# Designing an antibody against a bacterial TRASH domain

The target is a bacterial protein containing a TRASH domain. The binding site centres on its stretch from the end of the N-terminal region through a cysteine-bearing hairpin, with neighbouring strands and helices alongside. The binder is an antibody Fv, made of heavy and light variable domains.

Target: MPKLTEKLLSKLGMQIETQGSELDLVCGMEVSGKTEYKVKHKGRTYYFCSENCQKHFHDDPEKYASE

Starting design: VH: QVQLQESGPGLVKPSETLSLTCTVSGGSISVSFQTWGWIRQPPGKGLEWIGSIVYTGNTYYNPSLKSRVTISVDTSKNQFSLKMNSMTAADTAVYYCARRERELVSGFSSRYKIKGDYWGQGTLVTVSS VL: QSALTQPPSVSGAPGQRVAISCTGSSANIGRGNLVHWYQQLPRTAPKLLIYGTSNRASGVPDRFSGSQSGTSASLVITGLQPEDEADYFCQSSDSSTESYVFGTGTKVTVL

Folding the sequences together gives this model.
């Protein structure tokens, strides 16, 4: 069952503006999808509470990404 | 059902170190997307976050306490702990351990729901000579 | 910021509406960092009420709602009940310190 996922929509050239509550996978804090601290990785967008968390994810995404 | 219980001394002398342990039952401490935290509340006052350890092993601390606080996990005992050095009378409070458990929403990279937010009953720690 | 600012107390009669403000700074709420709300009944541990600014935790009645704008968040209780008499704390994250921060707390009194 393929629901329209962030990855699939990005691949089709469609933009999804994330308005909800996101988990910073580095620090475990809850952040807005409107945060300025983002990383794209393997067709997905990840959201962070700070530049420091953004950098940690960017430098080693496989440590934090669940997929 | 997950339950948390604080344990440790109720009385600590000034300048000494507080050591508290939170024992987790009804669930594993080694579950993804959870955060384990320590929070305190001086009698009649508000809540103050002390620090947290996240499922990745990283720790985060209240800036005003960071120099004297350590939080750690012992997965073999299903416990996490707080160590706070240089205690003073101002540190007298009820100390809570807490677990915020999340699950990711299918089809998103990091969209989450709070699956559970569990607190211990709290333990009073008095700092007195 | 060591604490988010909340009014010390608010009150209302049964059935009325009360609102609790939670004001932070550009490093936390003003950056769009989300706000959680806790209810603390006398002699008990806090209980999560609202997470991610507007999502009710499991079992929380729909008379509780939350919102966020600018540097502030708000918890609204409609249809006030005697059992709603409690202390309420907001919580957010602070991006500059990578820390959680609680509000100063608000006592709700049901008249």
């Amino acid at each position: 069952m393929p629901k329209l996922t962030e990855k699939l929509l990005s691949k089709l050239g469609m933009q999804i503006e994330t308005q909800g509550s996101e988990l910073d996978l580095v620090c475990g804090m809850e952040v807005s999808g409107k945060t300025e601290y983002k990383v794209k990785h393997k067709g997905r967008t990840y959201y962070f509470c700070s530049e420091n968390c953004q950098k940690h994810f960017h430098d080693d995404p496989e440590k934090y990404a669940s997929e | 059902q997950v339950q948390l219980q604080e344990s440790g001394p109720g009385l600590v002398k000034p300048s000494e170190t507080l050591s508290l342990t939170c024992t987790v039952s009804g669930g594993s401490i080694s579950v993804s997307f959870q955060t384990w935290g320590w929070i305190r509340q001086p009698p009649g006052k508000g809540l103050e976050w002390i620090g947290s350890i996240v499922y990745t092993g990283n720790t985060y601390y209240n800036p005003s306490l960071k120099s004297r606080v350590t939080i750690s996990v012992d997965t073999s005992k299903n416990q996490f702990s707080l160590k706070m050095n240089s205690m003073t009378a101002a540190d007298t409070a009820v100390y809570y351990c807490a677990r915020r458990e999340r699950e990711l929403v299918s089809g998103f990279s990091s969209r989450y729901k709070i699956k559970g937010d569990y607190w211990g009953q709290g333990t009073l720690v008095t700092v007195s000579s | 910021q060591s604490a988010l600012t909340q009014p010390p107390s608010v009150s209302g009669a049964p059935g009325q509406r009360v609102a609790i403000s939670c004001t932070g700074s550009s490093a936390n709420i003003g950056r769009g960092n989300l706000v959680h709300w806790y209810q603390q009944l006398p002699r008990t541990a806090p209980k999560l009420l609202i997470y991610g600014t507007s999502n009710r935790a499991s079992g929380v009645p729909d008379r509780f709602s939350g919102s966020q704008s600018g540097t502030s968040a708000s918890l609204v209780i409609t249809g006030l009940q005697p059992e709603d008499e409690a202390d309420y704390f907001c919580q957010s994250s602070d991006s500059s310190t990578e820390s959680y921060v609680f509000g100063t707390g608000t006592k709700v009194t049901v008249l």

Antibody residues carry H: or L: for heavy or light chain and are numbered sequentially along each chain; unprefixed residues belong to the target. Every structure and effect on binding here is computed rather than measured. Each variant is compared with the working design, the best so far.

## The centre of heavy CDR3

Imagine a variant differing only by H:Arg102 to Gly and H:Tyr112 to Glu: how would its affinity compare? The arginine forms a salt bridge with Glu30, hydrogen-bonds to the Gly28 backbone and touches Leu23. The tyrosine hydrogen-bonds to Ser21 and lies against Ser21, Glu22, Leu23 and Glu30.

Prediction: much lower affinity. The complex no longer models reliably. Removing a positive charge and adding a negative one beside two target glutamates probably hurts, as would the lost packing.

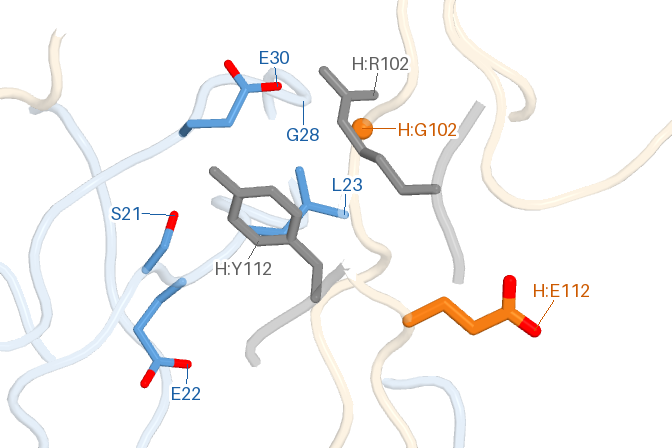
H:Arg102 to Gly and H:Tyr112 to Glu, overlaid on the earlier pose near Glu22, Leu23 and Glu30, with old side chains gray, new ones orange and target residues blue. Only one of the repeated predictions is pictured each time, with dashes for its possible hydrogen bonds; a bond that most other predictions lack is treated as absent in the text.

## Around the target's cysteines

H:Tyr60 to Phe with L:Ser95 to Arg: keep or toss? The tyrosine, in heavy CDR2, rests on Cys27 and hydrogen-bonds to the Val26 backbone. The serine, in light CDR3, bonds to the Cys49 backbone.

Prediction: toss; binding worsens. Phenylalanine still covers Cys27, and arginine reaches Glu36 and Tyr37, but the new salt bridge apparently cannot repay both lost hydrogen bonds.

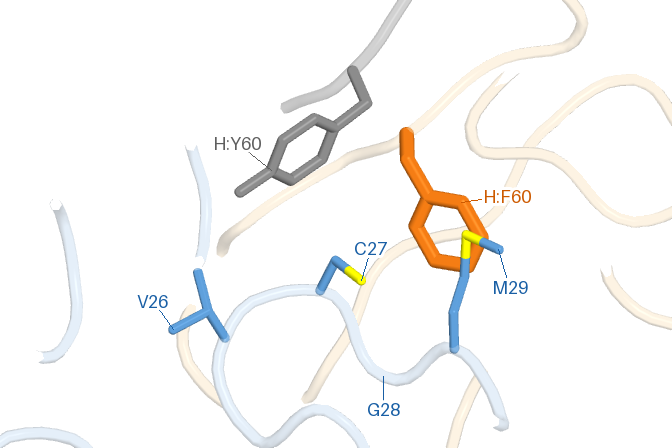
H:Tyr60 to Phe beside Val26 and Cys27.

Do L:Gly32 to Pro and L:Ser93 to Thr do anything to binding? The glycine, in light CDR1, grazes Ser32; the serine, in light CDR3, sits against Met29.

Prediction: yes, they strengthen it, and both enter the working design. Proline brushes Ser32 and Thr35, while threonine retains Met29. A stiffer loop or an extra methyl beside methionine could help, though neither change is isolated.

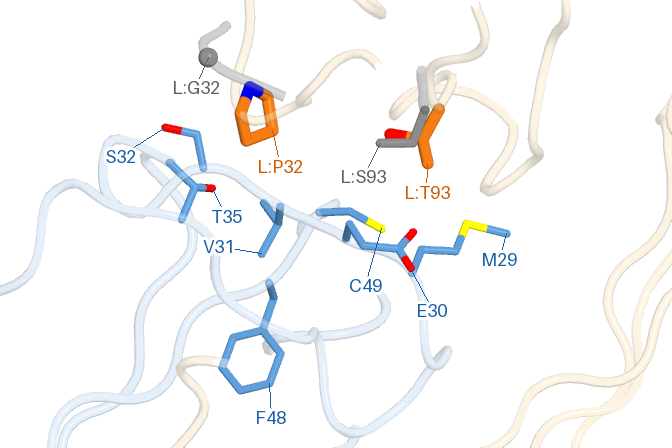
L:Gly32 to Pro and L:Ser93 to Thr near Met29, Ser32 and Thr35.

## The CDR1 loops and light CDR2

How would you characterise H:Ile29 to Ser with L:Asn33 to Gly? The isoleucine makes no lasting target contact, and the asparagine only skims Cys49.

Prediction: favourable; binding improves, and both are carried forward. Neither new residue holds the target, but hydrogen bonds appear from H:Tyr112 to Ser21, and from L:Arg31 and L:Thr93 to the backbones of Lys34 and Glu30. The loops may settle differently.

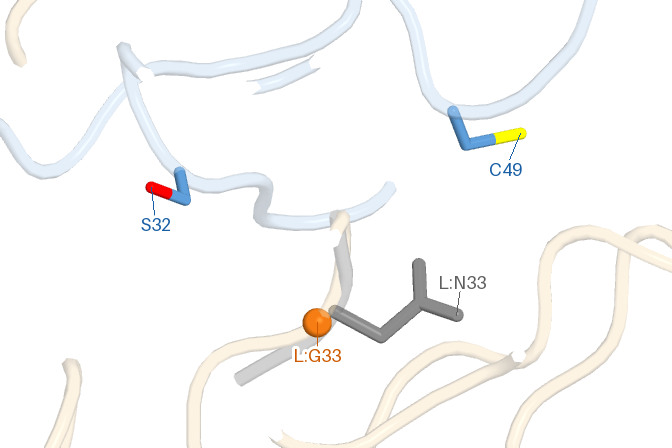
L:Asn33 to Gly near Ser32 and Cys49.

Is the L:Thr53 to Ile variant a weaker or stronger partner? This light CDR2 threonine has no persistent contact with the target.

Prediction: apparently neither, so threonine stays. Isoleucine also remains out of contact, which probably explains the indifference.

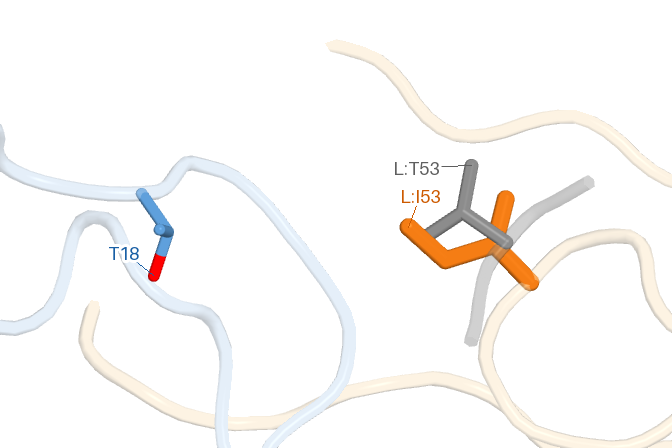
L:Thr53 to Ile with Thr18.

## Heavy loops along Glu22 to Leu25

What is the likely effect of H:Ser110 to Gly? This CDR3 serine hydrogen-bonds to Glu22 and pairs backbone to backbone with Leu23.

Prediction: likely a loss in binding. The backbone pairing survives, but the Glu22 bond goes. The hydroxyl probably matters, and glycine may also loosen the loop.

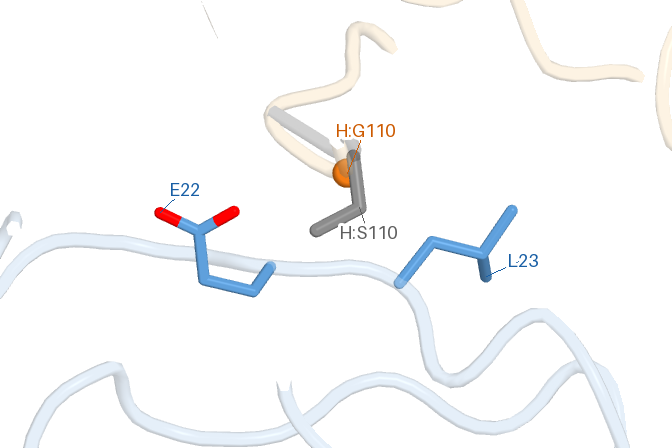
H:Ser110 to Gly beside Glu22 and Leu23, with the old binder overlaid on the new pose.

Suppose the only difference is H:Tyr55 to Ile: how would affinity compare? This CDR2 tyrosine makes glancing contact with Leu25.

Prediction: higher affinity, and isoleucine joins the working design. It makes no lasting contact itself, but H:Phe33 now meets Gly28, and H:Asn58 and H:Tyr60 regain hydrogen bonds to the Val26 backbone. Shedding the ring may let these neighbours sit better.

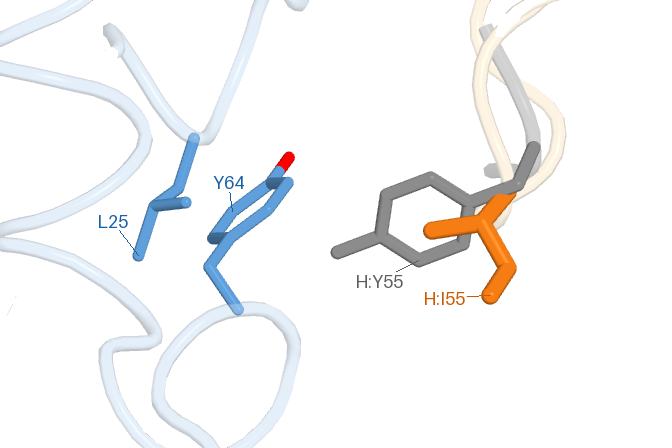
H:Tyr55 to Ile near Leu25 and Tyr64.

## The Arg44 strand and the hairpin's flanks

Should we keep or toss H:Ser109 to Leu with L:Leu34 to Pro? The CDR3 serine nestles against Arg44 and Tyr46 and hydrogen-bonds to the Thr45 backbone. The CDR1 leucine covers Glu30, Val31 and Ser32.

Prediction: toss; binding declines. The new leucine preserves packing but cannot make serine's hydrogen bond, and proline gives up Ser32. Either could be responsible.

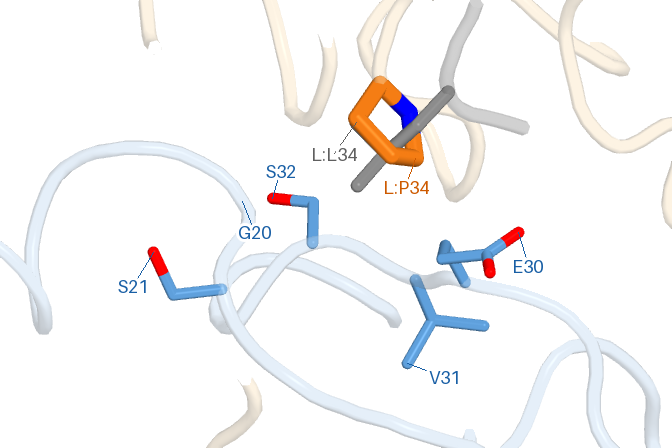
L:Leu34 to Pro beside Glu30, Val31 and Ser32.

Does pairing H:Tyr60 to Trp with H:Ser109 to Gln affect binding at all? The tyrosine engages Val26 and Cys27, the serine Arg44 through Tyr46.

Prediction: yes, it weakens it. Tryptophan keeps the Val26 bond and adds packing on Val26 and Cys53, although H:Asn58 switches from Val26 to Lys63. Glutamine bonds to Gly43 and Arg44 but abandons Thr45 and Tyr46. The larger side chains may displace well-placed bonds.

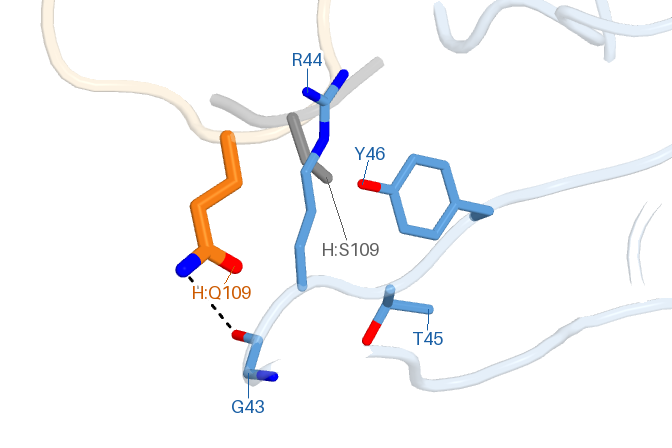
H:Ser109 to Gln along Gly43 to Tyr46.

How would you describe the effect of H:Val54 to Phe? This CDR2 valine touches Cys27.

Prediction: neutral; valine is retained. The ring spreads across Leu23 and Leu25 through Gly28, while H:Phe33 loses Gly28 and H:Tyr60 loses its Val26 bond. Gains and losses seem to cancel.

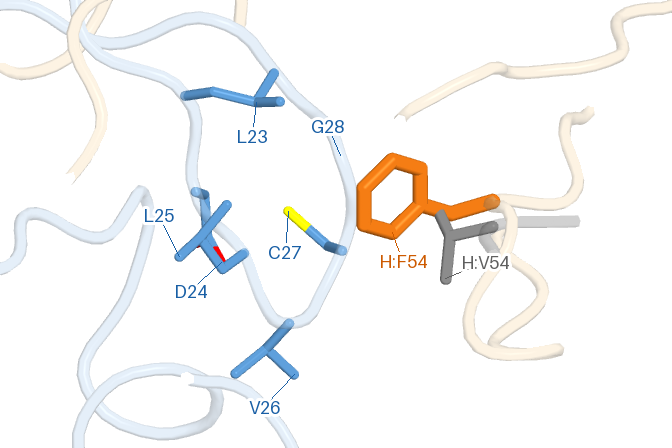
H:Val54 to Phe against Leu23 through Gly28.

Do H:Ser109 to Tyr and L:Ser99 to Tyr make a weaker or stronger partner? The heavy serine bonds to Thr45 between Arg44 and Tyr46; the light one, in CDR3, grazes Met29.

Prediction: weaker, it appears. H:Tyr109 adds Lys7 to its packing but lacks the Thr45 bond, and L:Tyr99 still only grazes Met29. Every replacement of H:Ser109 loses that bond, suggesting a need for a small hydroxyl, though each comes with a second change.

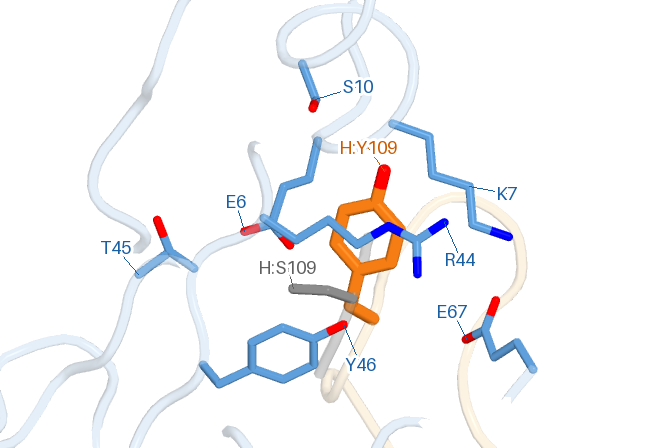
H:Ser109 to Tyr near Lys7, Arg44, Thr45 and Tyr46.

## The surface around Ser21

What would H:Tyr112 to Met with L:Gly52 to Asp likely do? The tyrosine now covers Leu23 and Leu25 and pairs with the Ser21 backbone, while the CDR2 glycine just reaches Ser21.

Prediction: likely a drop in binding. Methionine keeps only Leu23. Aspartate hydrogen-bonds to Ser21 but brings negative charge near Glu30. Reduced packing and repulsion are both plausible causes.

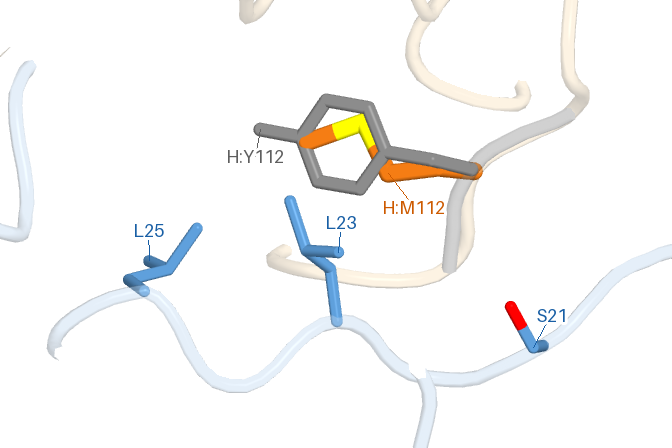
H:Tyr112 to Met beside Ser21, Leu23 and Leu25.

Picture a variant with H:Tyr112 to Asn and H:Ile114 to Leu: how would its affinity compare? The tyrosine spans Ser21, Leu23 and Leu25; the isoleucine, also in CDR3, skims Glu30.

Prediction: far lower affinity. Asparagine touches only Leu23, and leucine has no stable contact. A small polar residue probably covers the target's leucines poorly, though the second change may contribute.

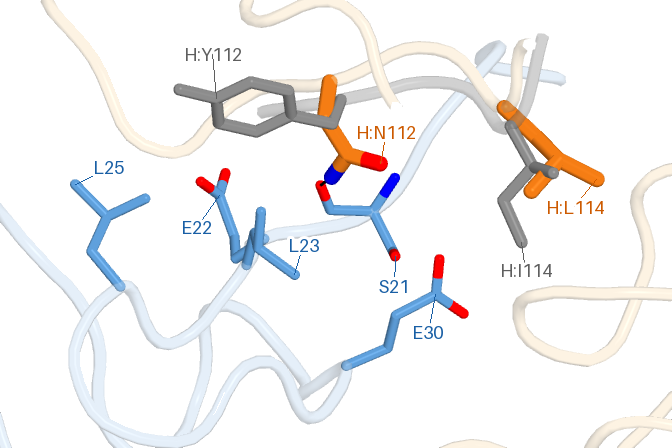
H:Tyr112 to Asn and H:Ile114 to Leu near Leu23, Leu25 and Glu30.

## The edges of the site

H:Asn58 to Tyr with L:Tyr51 to Phe: worth keeping? The CDR2 asparagine hydrogen-bonds to Tyr64 and the Val26 backbone. The framework tyrosine brushes Gly20 and Ser21.

Prediction: toss; binding suffers. H:Tyr58 lies against Val26, Cys27 and His56 and bonds to Asn52, but both original bonds vanish, as does the one from H:Tyr60 to Val26. L:Phe51 is out of contact. The bulky H:Tyr58 may disrupt this polar network.

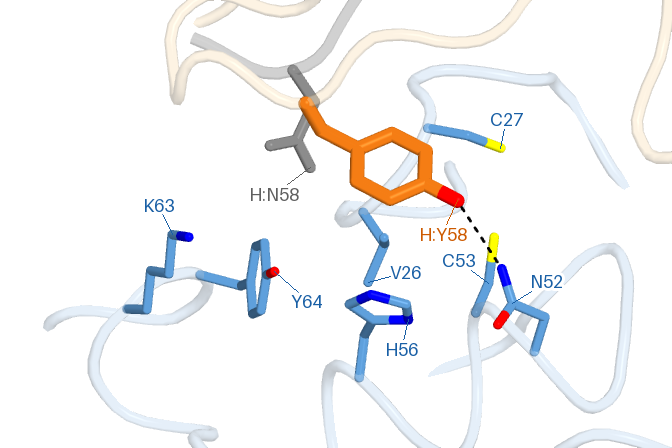
H:Asn58 to Tyr among Val26, Cys27, Asn52, His56 and Tyr64.

Do H:Arg111 to Lys and L:Glu98 to Ile alter binding? Both lie in CDR3 loops. The arginine rests on Gly20 and Ser21, hydrogen-bonds to Gly20 and Glu22, and forms a salt bridge with Glu22. The glutamate hydrogen-bonds to Ser50 and Asn52.

Prediction: not really, so neither is adopted. Lysine keeps only the packing, while isoleucine settles against Cys27, Asn52 and Cys53. New hydrophobic contact may offset the lost polar bonds.

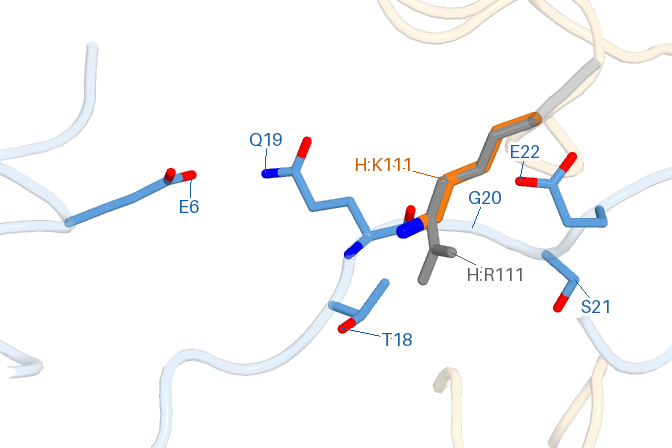
H:Arg111 to Lys near Gly20, Ser21 and Glu22.

## What this target wants

The best design carries H:Ile29 to Ser, H:Tyr55 to Ile, L:Gly32 to Pro, L:Asn33 to Gly and L:Ser93 to Thr. It is predicted to bind far better than the starting design, with a confidently modelled interface.

Final design: VH: QVQLQESGPGLVKPSETLSLTCTVSGGSSSVSFQTWGWIRQPPGKGLEWIGSIVITGNTYYNPSLKSRVTISVDTSKNQFSLKMNSMTAADTAVYYCARRERELVSGFSSRYKIKGDYWGQGTLVTVSS VL: QSALTQPPSVSGAPGQRVAISCTGSSANIGRPGLVHWYQQLPRTAPKLLIYGTSNRASGVPDRFSGSQSGTSASLVITGLQPEDEADYFCQSTDSSTESYVFGTGTKVTVL

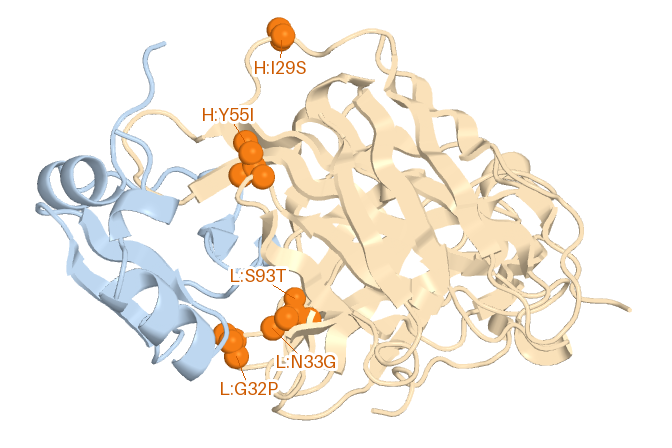
The final complex, target pale blue and binder pale orange, with side chains that differ from the start as orange spheres.

The predictions favor preserving heavy CDR3: small hydroxyls at H:Ser109 and H:Ser110 for Thr45 and Glu22, an aromatic H:Tyr112 over Leu23 and Leu25, and positive H:Arg100 and H:Arg102 facing Glu30. They also favor hydrogen-bond donors H:Asn58 and H:Tyr60 at the Val26 backbone, and L:Leu34 along Glu30 to Ser32. Of these, only H:Ser110 is tested alone, and H:Arg100 is never varied.

The predicted gains come from the margins, apparently by adjusting how loops sit: L:Pro32, L:Thr93 beside Met29, and smaller residues at H:29, H:55 and L:33. The predictions argue against negative charge near Glu30, and against trading a well-placed hydrogen bond for bulk at H:58 or H:109.